# Mutations in an antibody Fv directed against ribosomal protein L18e

The target was large subunit ribosomal protein L18e from Caldiarchaeum subterraneum.

Target sequence: MQAEITIRKLGGKTRFAKRLLKELRRSRRSTREVNISRLQRNTMDNEVVFVPGKVLGQGSLTKKLTVGAFSFSQSAIQKIQKAGGRALLLEEFLREFGKGSGVRIIG

Starting Fv, numbered sequentially along each chain: VH: QVQLVQSGAEVKKPGASVKVSCKAFGYRFTTYPIHWVRQAPGQGLEWVGWIFPQTGVTNYAQKFQGRVTMTRDTSISTAYMELSRLRSDDTAVYYCAREKPGSYALGIWGQGTMVTVSS VL: DIQMTQSPSSVSASVGDRVTIACRASESVNKNLNWYQQRPGKAPQLLIYAASNLQSGVPSRFSGSGSGTDFTLTINSLQPEDFATYYCQQSYSRPDTFGGGTKLEIK

Modelled complex:
Amino acid sequence: MQAEITIRKLGGKTRFAKRLLKELRRSRRSTREVNISRLQRNTMDNEVVFVPGKVLGQGSLTKKLTVGAFSFSQSAIQKIQKAGGRALLLEEFLREFGKGSGVRIIG
Amino acid sequence: QVQLVQSGAEVKKPGASVKVSCKAFGYRFTTYPIHWVRQAPGQGLEWVGWIFPQTGVTNYAQKFQGRVTMTRDTSISTAYMELSRLRSDDTAVYYCAREKPGSYALGIWGQGTMVTVSS
Amino acid sequence: DIQMTQSPSSVSASVGDRVTIACRASESVNKNLNWYQQRPGKAPQLLIYAASNLQSGVPSRFSGSGSGTDFTLTINSLQPEDFATYYCQQSYSRPDTFGGGTKLEIK
């Protein structure tokens, strides 16, 4: 599985990588969906978060967030970027935050 | 080699518009946002705004809201900044810069474009 | 907007000296504080990101410290190429804002 290989390669044997592998397997059976409104309610400015699922565009975001996820809707990407943050797919996220230090999982 | 190459110097009259280009080399243009920062002669650095080339999403400093437009052409890996209704205090060097991966710091800078607004 | 105040605005020093430049934010920017060097007639160059991390290729005589509102850039054993203007910049909240700069001149 390409995503699983990427997690092992870039995340190593960290607790974060092990958590992502668990969530990846769960997500395949029951895709988790997290709307922008949930990010707004459950985060603080400048947090780095990972959503083990798909981020959808419902709601408003004013918080600047670095958001990783398995996937994003187009509107979710635009709202995250408009708030001054970044929307990163798994590989990009792991290249920058692969050790998981300071990363919060939402979902 | 990663670099940003900007268009040449411009001389404009008050009330005109200017459009500065910033061509990216050596990396995937759509991956990283491009910031625009200006510096008036003998002065400090002032953030103008940014654009995400993937989506075209922009953020502008309030000072420039309504006068600045940032665009891009992904087919030629080029970002643009247009400033309208120019005033003499818009005279500055305009820089484009790319974010450092894993950070919001500005890791790669263009060489700058001098824009002179003279009556 | 978060205001960034640098001090001193200029400093005269000799080759071999230690110089410390201060940067203060009007509100907390956590560790989202970056330092740039600008030599005369050149574009700025990133020196330090996230308060204390050296950019690739930056000599170890440069160091940064601080968190929250108070930050310092220290240059140990000044070299001739270090005579330049130095800017801090917060990247915590949009718009990103820069300090007024510190011009480092040869004595």

All structures and binding outcomes described here were computed predictions, not measurements.

## Step 1. Heavy Y104N + light N32F

Heavy Y104 lay against target K64, G85 and R86 and hydrogen-bonded to T66, while light N32 hydrogen-bonded to target N46. The mutations were predicted to leave the Fv binding far less tightly than the starting design, which remained the incumbent.

Heavy N104 kept target K64 and bonded to N46, against which light F32 also rested. Losing the tyrosine's reach to target T66 and R86 may have been costly in this background.

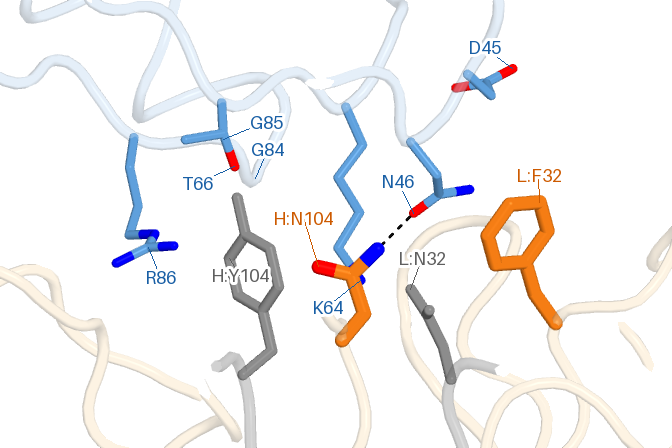
Heavy Y104N + light N32F near target N46, K64, T66 and R86, with old side chains gray, new ones orange and target residues blue. Here and below, any dashes link polar atoms that lie close in one sampled model; the text goes by what most predictions agree on, which may be fewer bonds.

## Step 2. Heavy T31Y + G102Y

Heavy T31 grazed target E92, and the heavy G102 backbone hydrogen-bonded to target E96. The computed consequence for complex formation was a large loss. The variant could not be placed reliably, so neither tyrosine could be singled out.

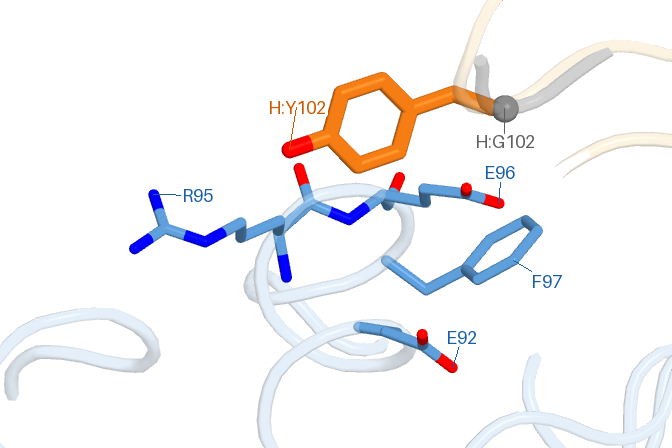
Heavy G102Y overlaid on the incumbent's pose, near target E92, E96 and F97.

## Step 3. Heavy N59D + Y104L

Heavy N59, in CDR-H2, bonded to the target K82 backbone, and heavy Y104, in CDR-H3, contacted target K64, T66, G85 and R86. Predicted binding trailed that of the incumbent by a wide margin. No dependable pose emerged, but neither new side chain could ordinarily donate a hydrogen bond, which may have mattered.

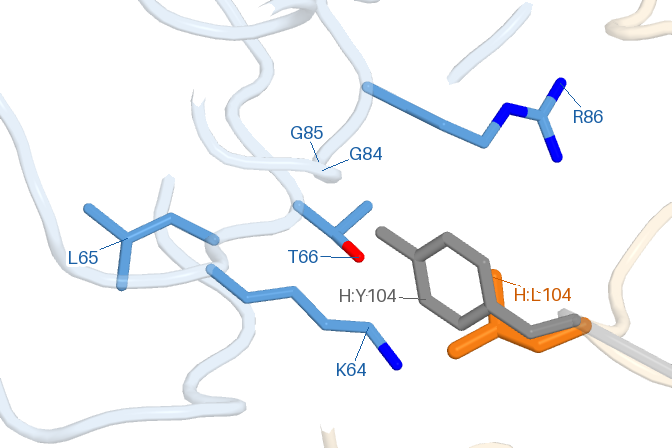
Heavy Y104L overlaid on the incumbent's pose, near target K64, T66 and R86.

## Step 4. Heavy W50R + E99R

Heavy W50 covered target G84, and heavy E99 only brushed target R86. The modelled binding outlook was negative. Heavy R50 still met target G84, while heavy R99 pressed against target R86. Repulsion between the latter two arginines was a plausible cause, as was the loss of an aromatic face over the glycine.

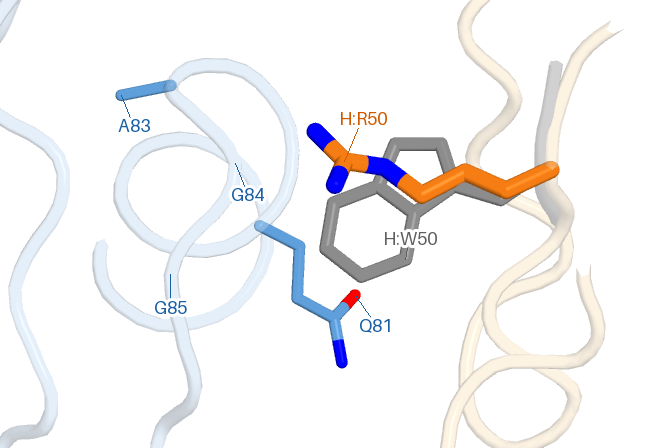
Heavy W50R beside target A83, G84 and G85.

## Step 5. Heavy N59H + light Y92E + light R94N

Heavy N59 bonded to the target K82 backbone, and light Y92 contacted target N46. Light R94 bonded to the target G84 backbone, close to the like charge of K64. Relative to the incumbent, predicted affinity was lowered.

The Fv adopted a different pose, with light E92 forming a salt bridge to target R8, light N94 bonding to target K9, and heavy H59 lacking a stable partner. These contacts apparently did not compensate for the original arrangement.

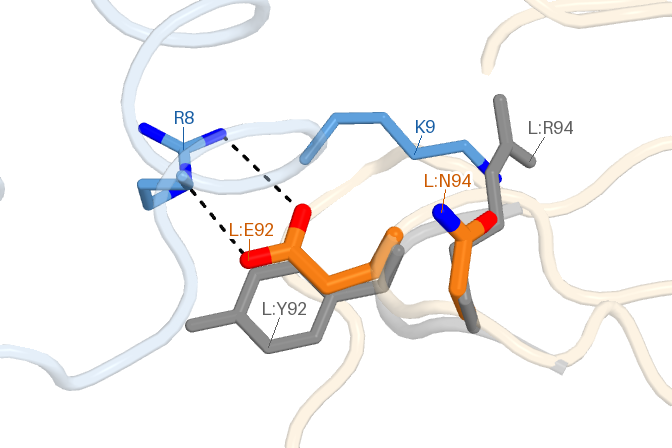
Light Y92E + R94N near target R8 and K9, with the earlier binder overlaid on the new pose.

## Step 6. Heavy N59Q + Y104V

Heavy N59 engaged the target K82 backbone, and heavy Y104 spanned target K64, T66, G85 and R86. In the prediction, the pair seemed to disfavor complex formation strongly. The pose was uncertain, leaving the effects of the longer amide and the short, branched valine unresolved.

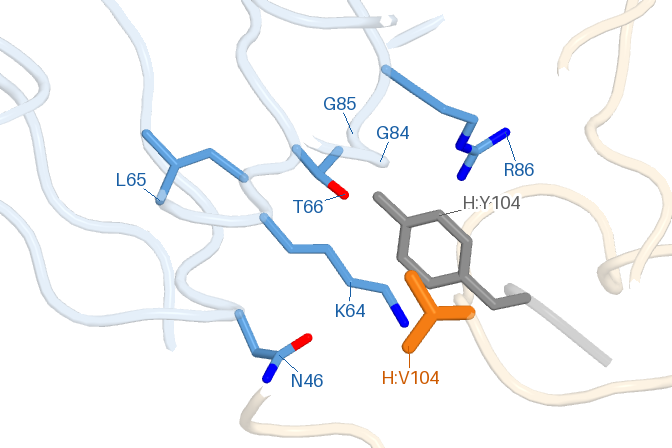
Heavy Y104V among target K64, T66 and R86.

## Step 7. Heavy T55I + G102L

Heavy T55 touched target Q78 and Q81, hydrogen-bonding to the latter, and the heavy G102 backbone bonded to target E96. The variant was expected to bind much less tightly than the incumbent. No trustworthy pose was obtained, although removing the threonine hydroxyl plausibly deprived target Q81 of a polar partner.

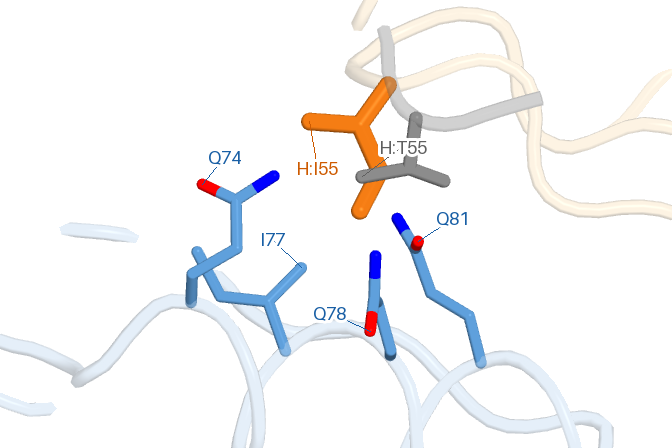
Heavy T55I beside target I77, Q78 and Q81.

## Step 8. Heavy Y32Q + Q54I

Heavy Y32 made glancing contact with target R86, as did heavy Q54 with target I77 and Q81. For complex formation, the predicted result was a large loss. The variant had no well-defined placement, and the faint original contacts did not explain so large an effect.

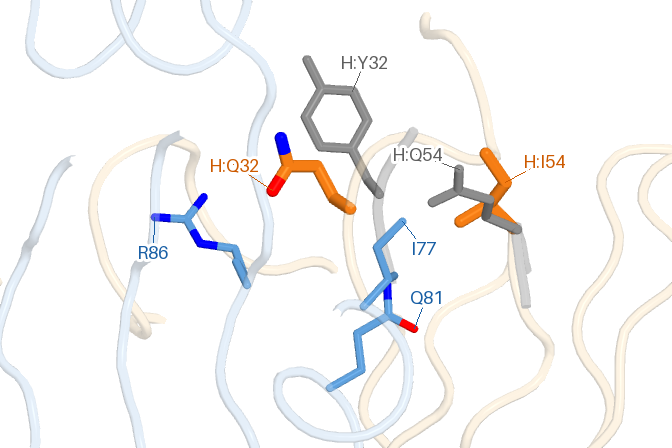
Heavy Y32Q + Q54I with target I77, Q81 and R86.

## Step 9. Heavy V57I + heavy Y104D + light R94S

Heavy V57 rested on target Q78, Q81 and K82, heavy Y104 lay against target K64 and R86, and light R94 bonded to the target G84 backbone. Modelled binding fell far behind that of the incumbent. New contacts could not be assigned, and any attraction between the aspartate and the basic target residues was apparently insufficient.

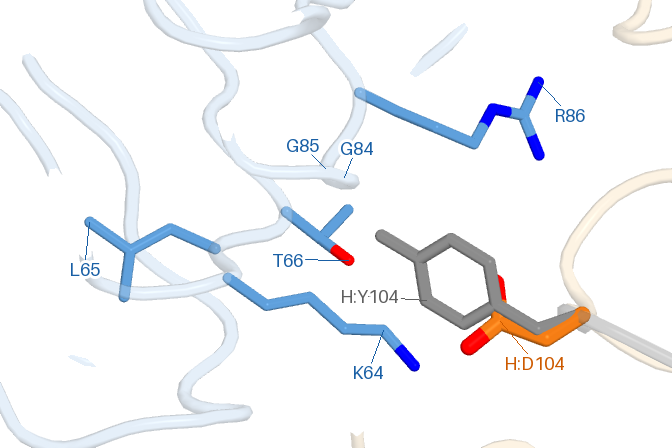
Heavy Y104D overlaid on the incumbent's pose, near target K64, T66 and R86.

## Step 10. Heavy F52S + light R94H

Heavy F52 leaned on target Q81 and R86, while light R94 bonded to the target G84 backbone near K64. The computed outlook for binding was unfavorable. Heavy S52 hydrogen-bonded to target Q81, and light H94 only skimmed target K64 and G84. The new bond probably could not replace both the aromatic packing and the arginine's bond.

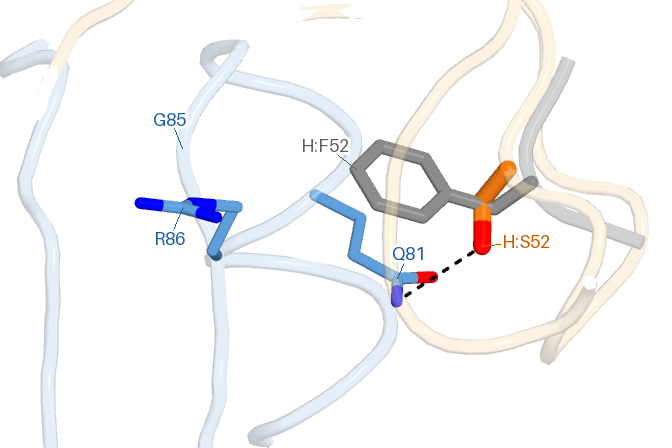
Heavy F52S beside target Q81, G85 and R86.

## Step 11. Heavy T55I + heavy Y104R + light Y92G

Heavy T55 bonded to target Q81, heavy Y104 contacted target K64, T66 and R86, and light Y92 lay against target N46. Expected affinity was sharply lowered relative to the incumbent. The complex was poorly defined, so repulsion of the new arginine by target K64 and R86 remained a conjecture.

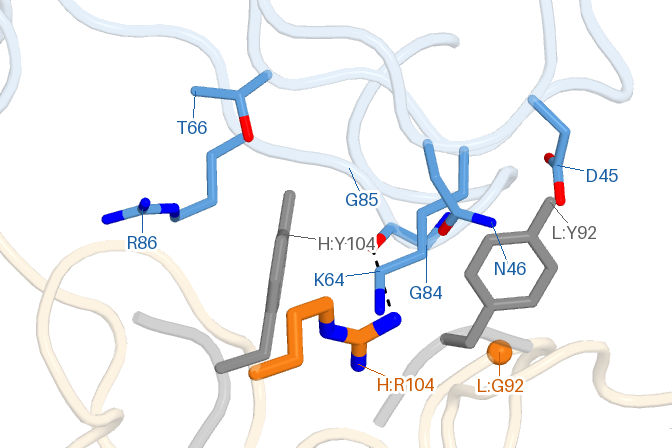
Heavy Y104R + light Y92G near target N46, K64 and R86.

## Step 12. Heavy Y32R + heavy Y104N + light S91T

Heavy Y32 brushed target R86, heavy Y104 packed against it and bonded to target T66, and the light S91 backbone bonded to target K64. As modelled, the combination appeared to disfavor complex formation greatly. No reliable pose supplied a reason, though heavy Y104N had also accompanied the large loss in step 1.

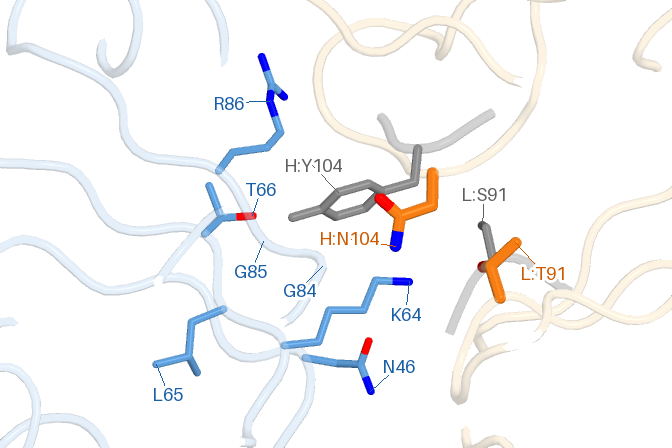
Heavy Y104N + light S91T near target K64, T66 and R86.

## Step 13. Heavy Y104W + light Y92N + light R94I

Heavy Y104 hydrogen-bonded to target T66, light Y92 contacted target N46, and light R94 bonded to the target G84 backbone. These mutations were predicted to leave binding much weaker. The geometry was unresolved, but keeping an aromatic ring at heavy 104 was evidently not enough alongside two CDR-L3 changes.

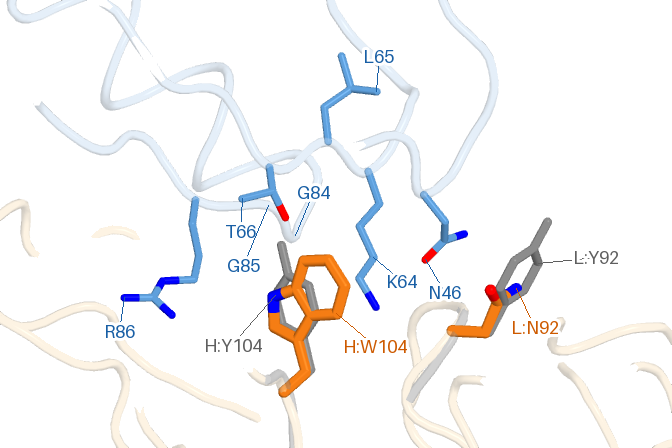
Heavy Y104W + light Y92N overlaid on the incumbent's pose, near target N46, K64, T66 and R86.

## Step 14. Heavy Y32W + light N32F

Heavy Y32, in CDR-H1, scarcely reached target R86, and light N32, in CDR-L1, hydrogen-bonded to target N46. The predicted consequence for complex formation was a gain, and this variant became the incumbent.

Heavy W32 packed against target L88 and E96, and light F32 against target N46. Target R86 gained contact with heavy P33 and a salt bridge with heavy E99. Heavy G102 lost its bond to target E96, while light R94 lost both its bond to target G84 and its proximity to K64. The larger indole may have extended the packing surface, although neither mutation was tested alone.

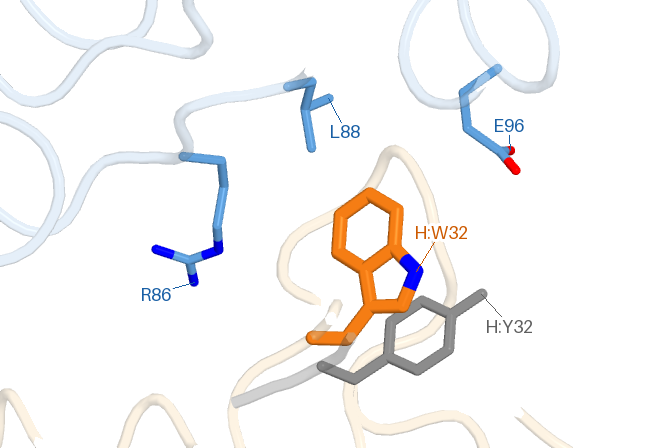
Heavy Y32W with target R86, L88 and E96.

## Step 15. Heavy V57I + heavy E99I + light P95N

Heavy V57 sat on the target helix at Q78, Q81 and K82, heavy E99 formed the salt bridge with target R86, and light P95 had no persistent target contact. Predicted binding far surpassed that of the incumbent, and all three mutations were carried forward.

Heavy I57 kept the same partners, heavy I99 packed against target R86, and light N95 made no lasting contact. Target R86 exchanged heavy P33 for heavy W32 and a backbone bond from heavy T31, while heavy F52 reached target G84. Heavy W32 left target L88, and heavy T31 lost its bond to target E92. Nonpolar packing around the arginine may have outweighed the salt bridge, but the individual contributions were not separated.

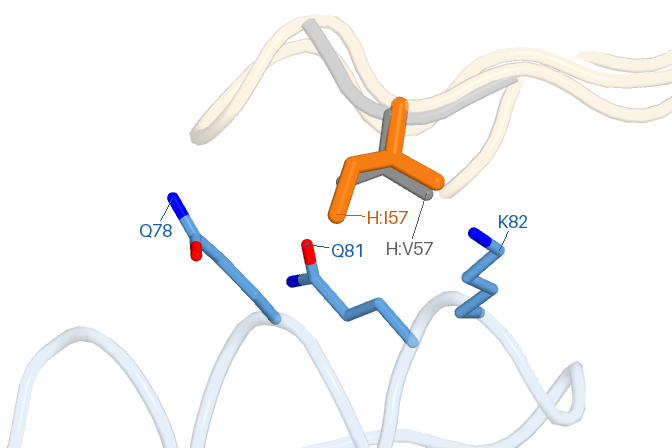
Heavy V57I against target Q78, Q81 and K82.

## Step 16. Heavy F52R + light F32L + light R94Y

In the new incumbent, heavy F52 covered target Q81, G84 and G85, and light F32 met target N46. Light R94 bonded to the target K82 backbone and touched A83. The predicted binding outlook was strongly negative. No credible pose was found, but heavy F52 and light R94 had also been replaced together in step 10, suggesting that at least one mattered.

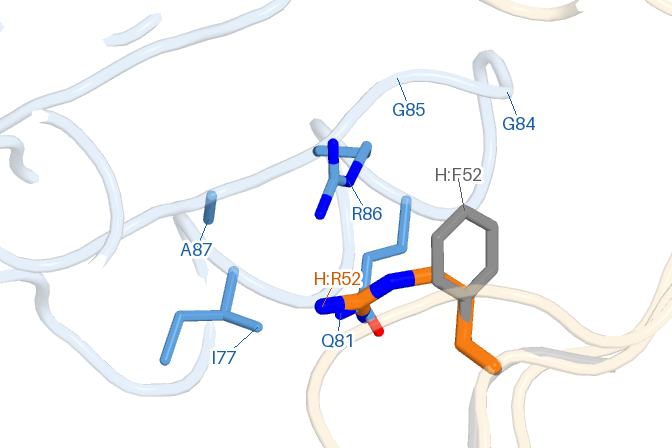
Heavy F52R overlaid on the incumbent's pose, near target Q81, G84, G85 and R86.

## Step 17. Heavy G102L + light F32L

The incumbent's heavy G102 had regained its backbone bond to target E96, and light F32 rested on target N46. Computed affinity was neither appreciably raised nor lowered, so the incumbent was retained.

Heavy L102 preserved the bond and added packing against target E96 and F97, while light L32 still met target N46. Both leucines seemed tolerated, hinting that the other mutations drove the losses in steps 7 and 16, although step 7 had a different background.

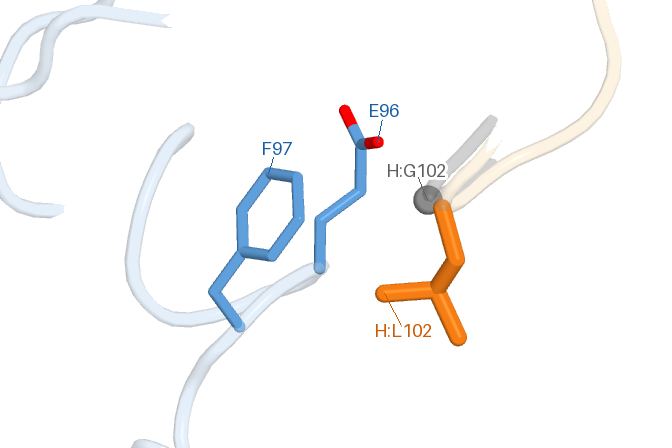
Heavy G102L beside target E96 and F97.

## Step 18. Heavy W32Y + P101A + Y104P

Heavy W32 lay against target R86 and E96, and heavy P101 grazed the latter. Heavy Y104 packed against target K64 and R86 and bonded to T66 and the R86 backbone. In the prediction, complex formation seemed essentially unaffected, and the incumbent was kept.

Heavy P104 hardly reached target K64. However, heavy Y32 kept both partners and hydrogen-bonded to target E96, heavy A101 packed against that glutamate, and heavy T31 bonded to target E92. These additions may have offset the lost contacts, or the improved interface may have depended less on heavy Y104.

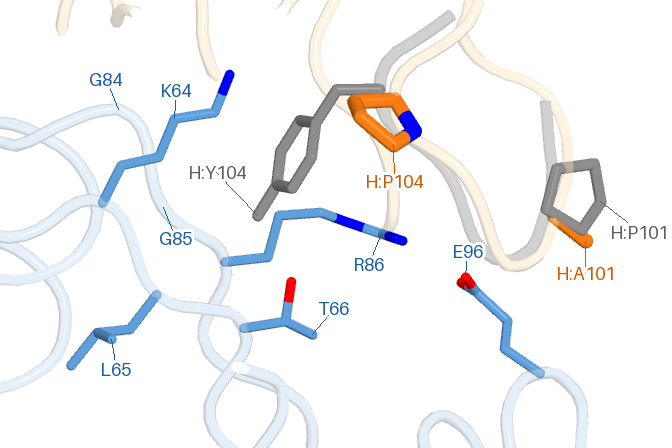
Heavy Y104P + P101A near target K64, T66, R86 and E96.

## Final design

The best design came from step 15 and was predicted to bind far better than the start. It carried heavy Y32W + V57I + E99I and light N32F + P95N.

Final sequence: VH: QVQLVQSGAEVKKPGASVKVSCKAFGYRFTTWPIHWVRQAPGQGLEWVGWIFPQTGITNYAQKFQGRVTMTRDTSISTAYMELSRLRSDDTAVYYCARIKPGSYALGIWGQGTMVTVSS VL: DIQMTQSPSSVSASVGDRVTIACRASESVNKFLNWYQQRPGKAPQLLIYAASNLQSGVPSRFSGSGSGTDFTLTINSLQPEDFATYYCQQSYSRNDTFGGGTKLEIK

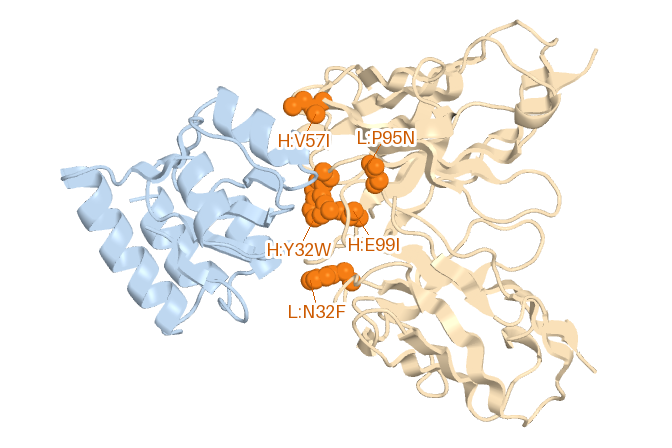
The whole final complex, with the target pale blue, the binder pale orange and side chains differing from the start as orange spheres.

## What the predictions favored

In the confidently modelled final interface, target R86 was surrounded by heavy W32, I99 and Y104 and bonded to the heavy T31 backbone. The predictions favored an aromatic residue at heavy 32 and a nonpolar one at heavy 99. Tyrosine was the safest choice at heavy 104: every replacement in the starting background accompanied a large loss, although proline was tolerated in a later combination.

Along target Q78 to G85, the favored arrangement combined aromatic heavy W50 and F52, aliphatic heavy I57, and hydrogen bonds from heavy Q54, heavy T55 and light R94. Target N46 accepted light Y92 together with phenylalanine or leucine at light 32. The light S91 and S93 backbones bonded to target K64, heavy R28 paired with target E92, and either glycine or leucine at heavy 102 supplied a backbone bond to target E96.

The predictions disfavored combinations that introduced arginine near target R86, removed the heavy T55 hydroxyl, or replaced heavy N59, light Y92 or light R94. Because every step changed several residues, these preferences remained inferences from combinations.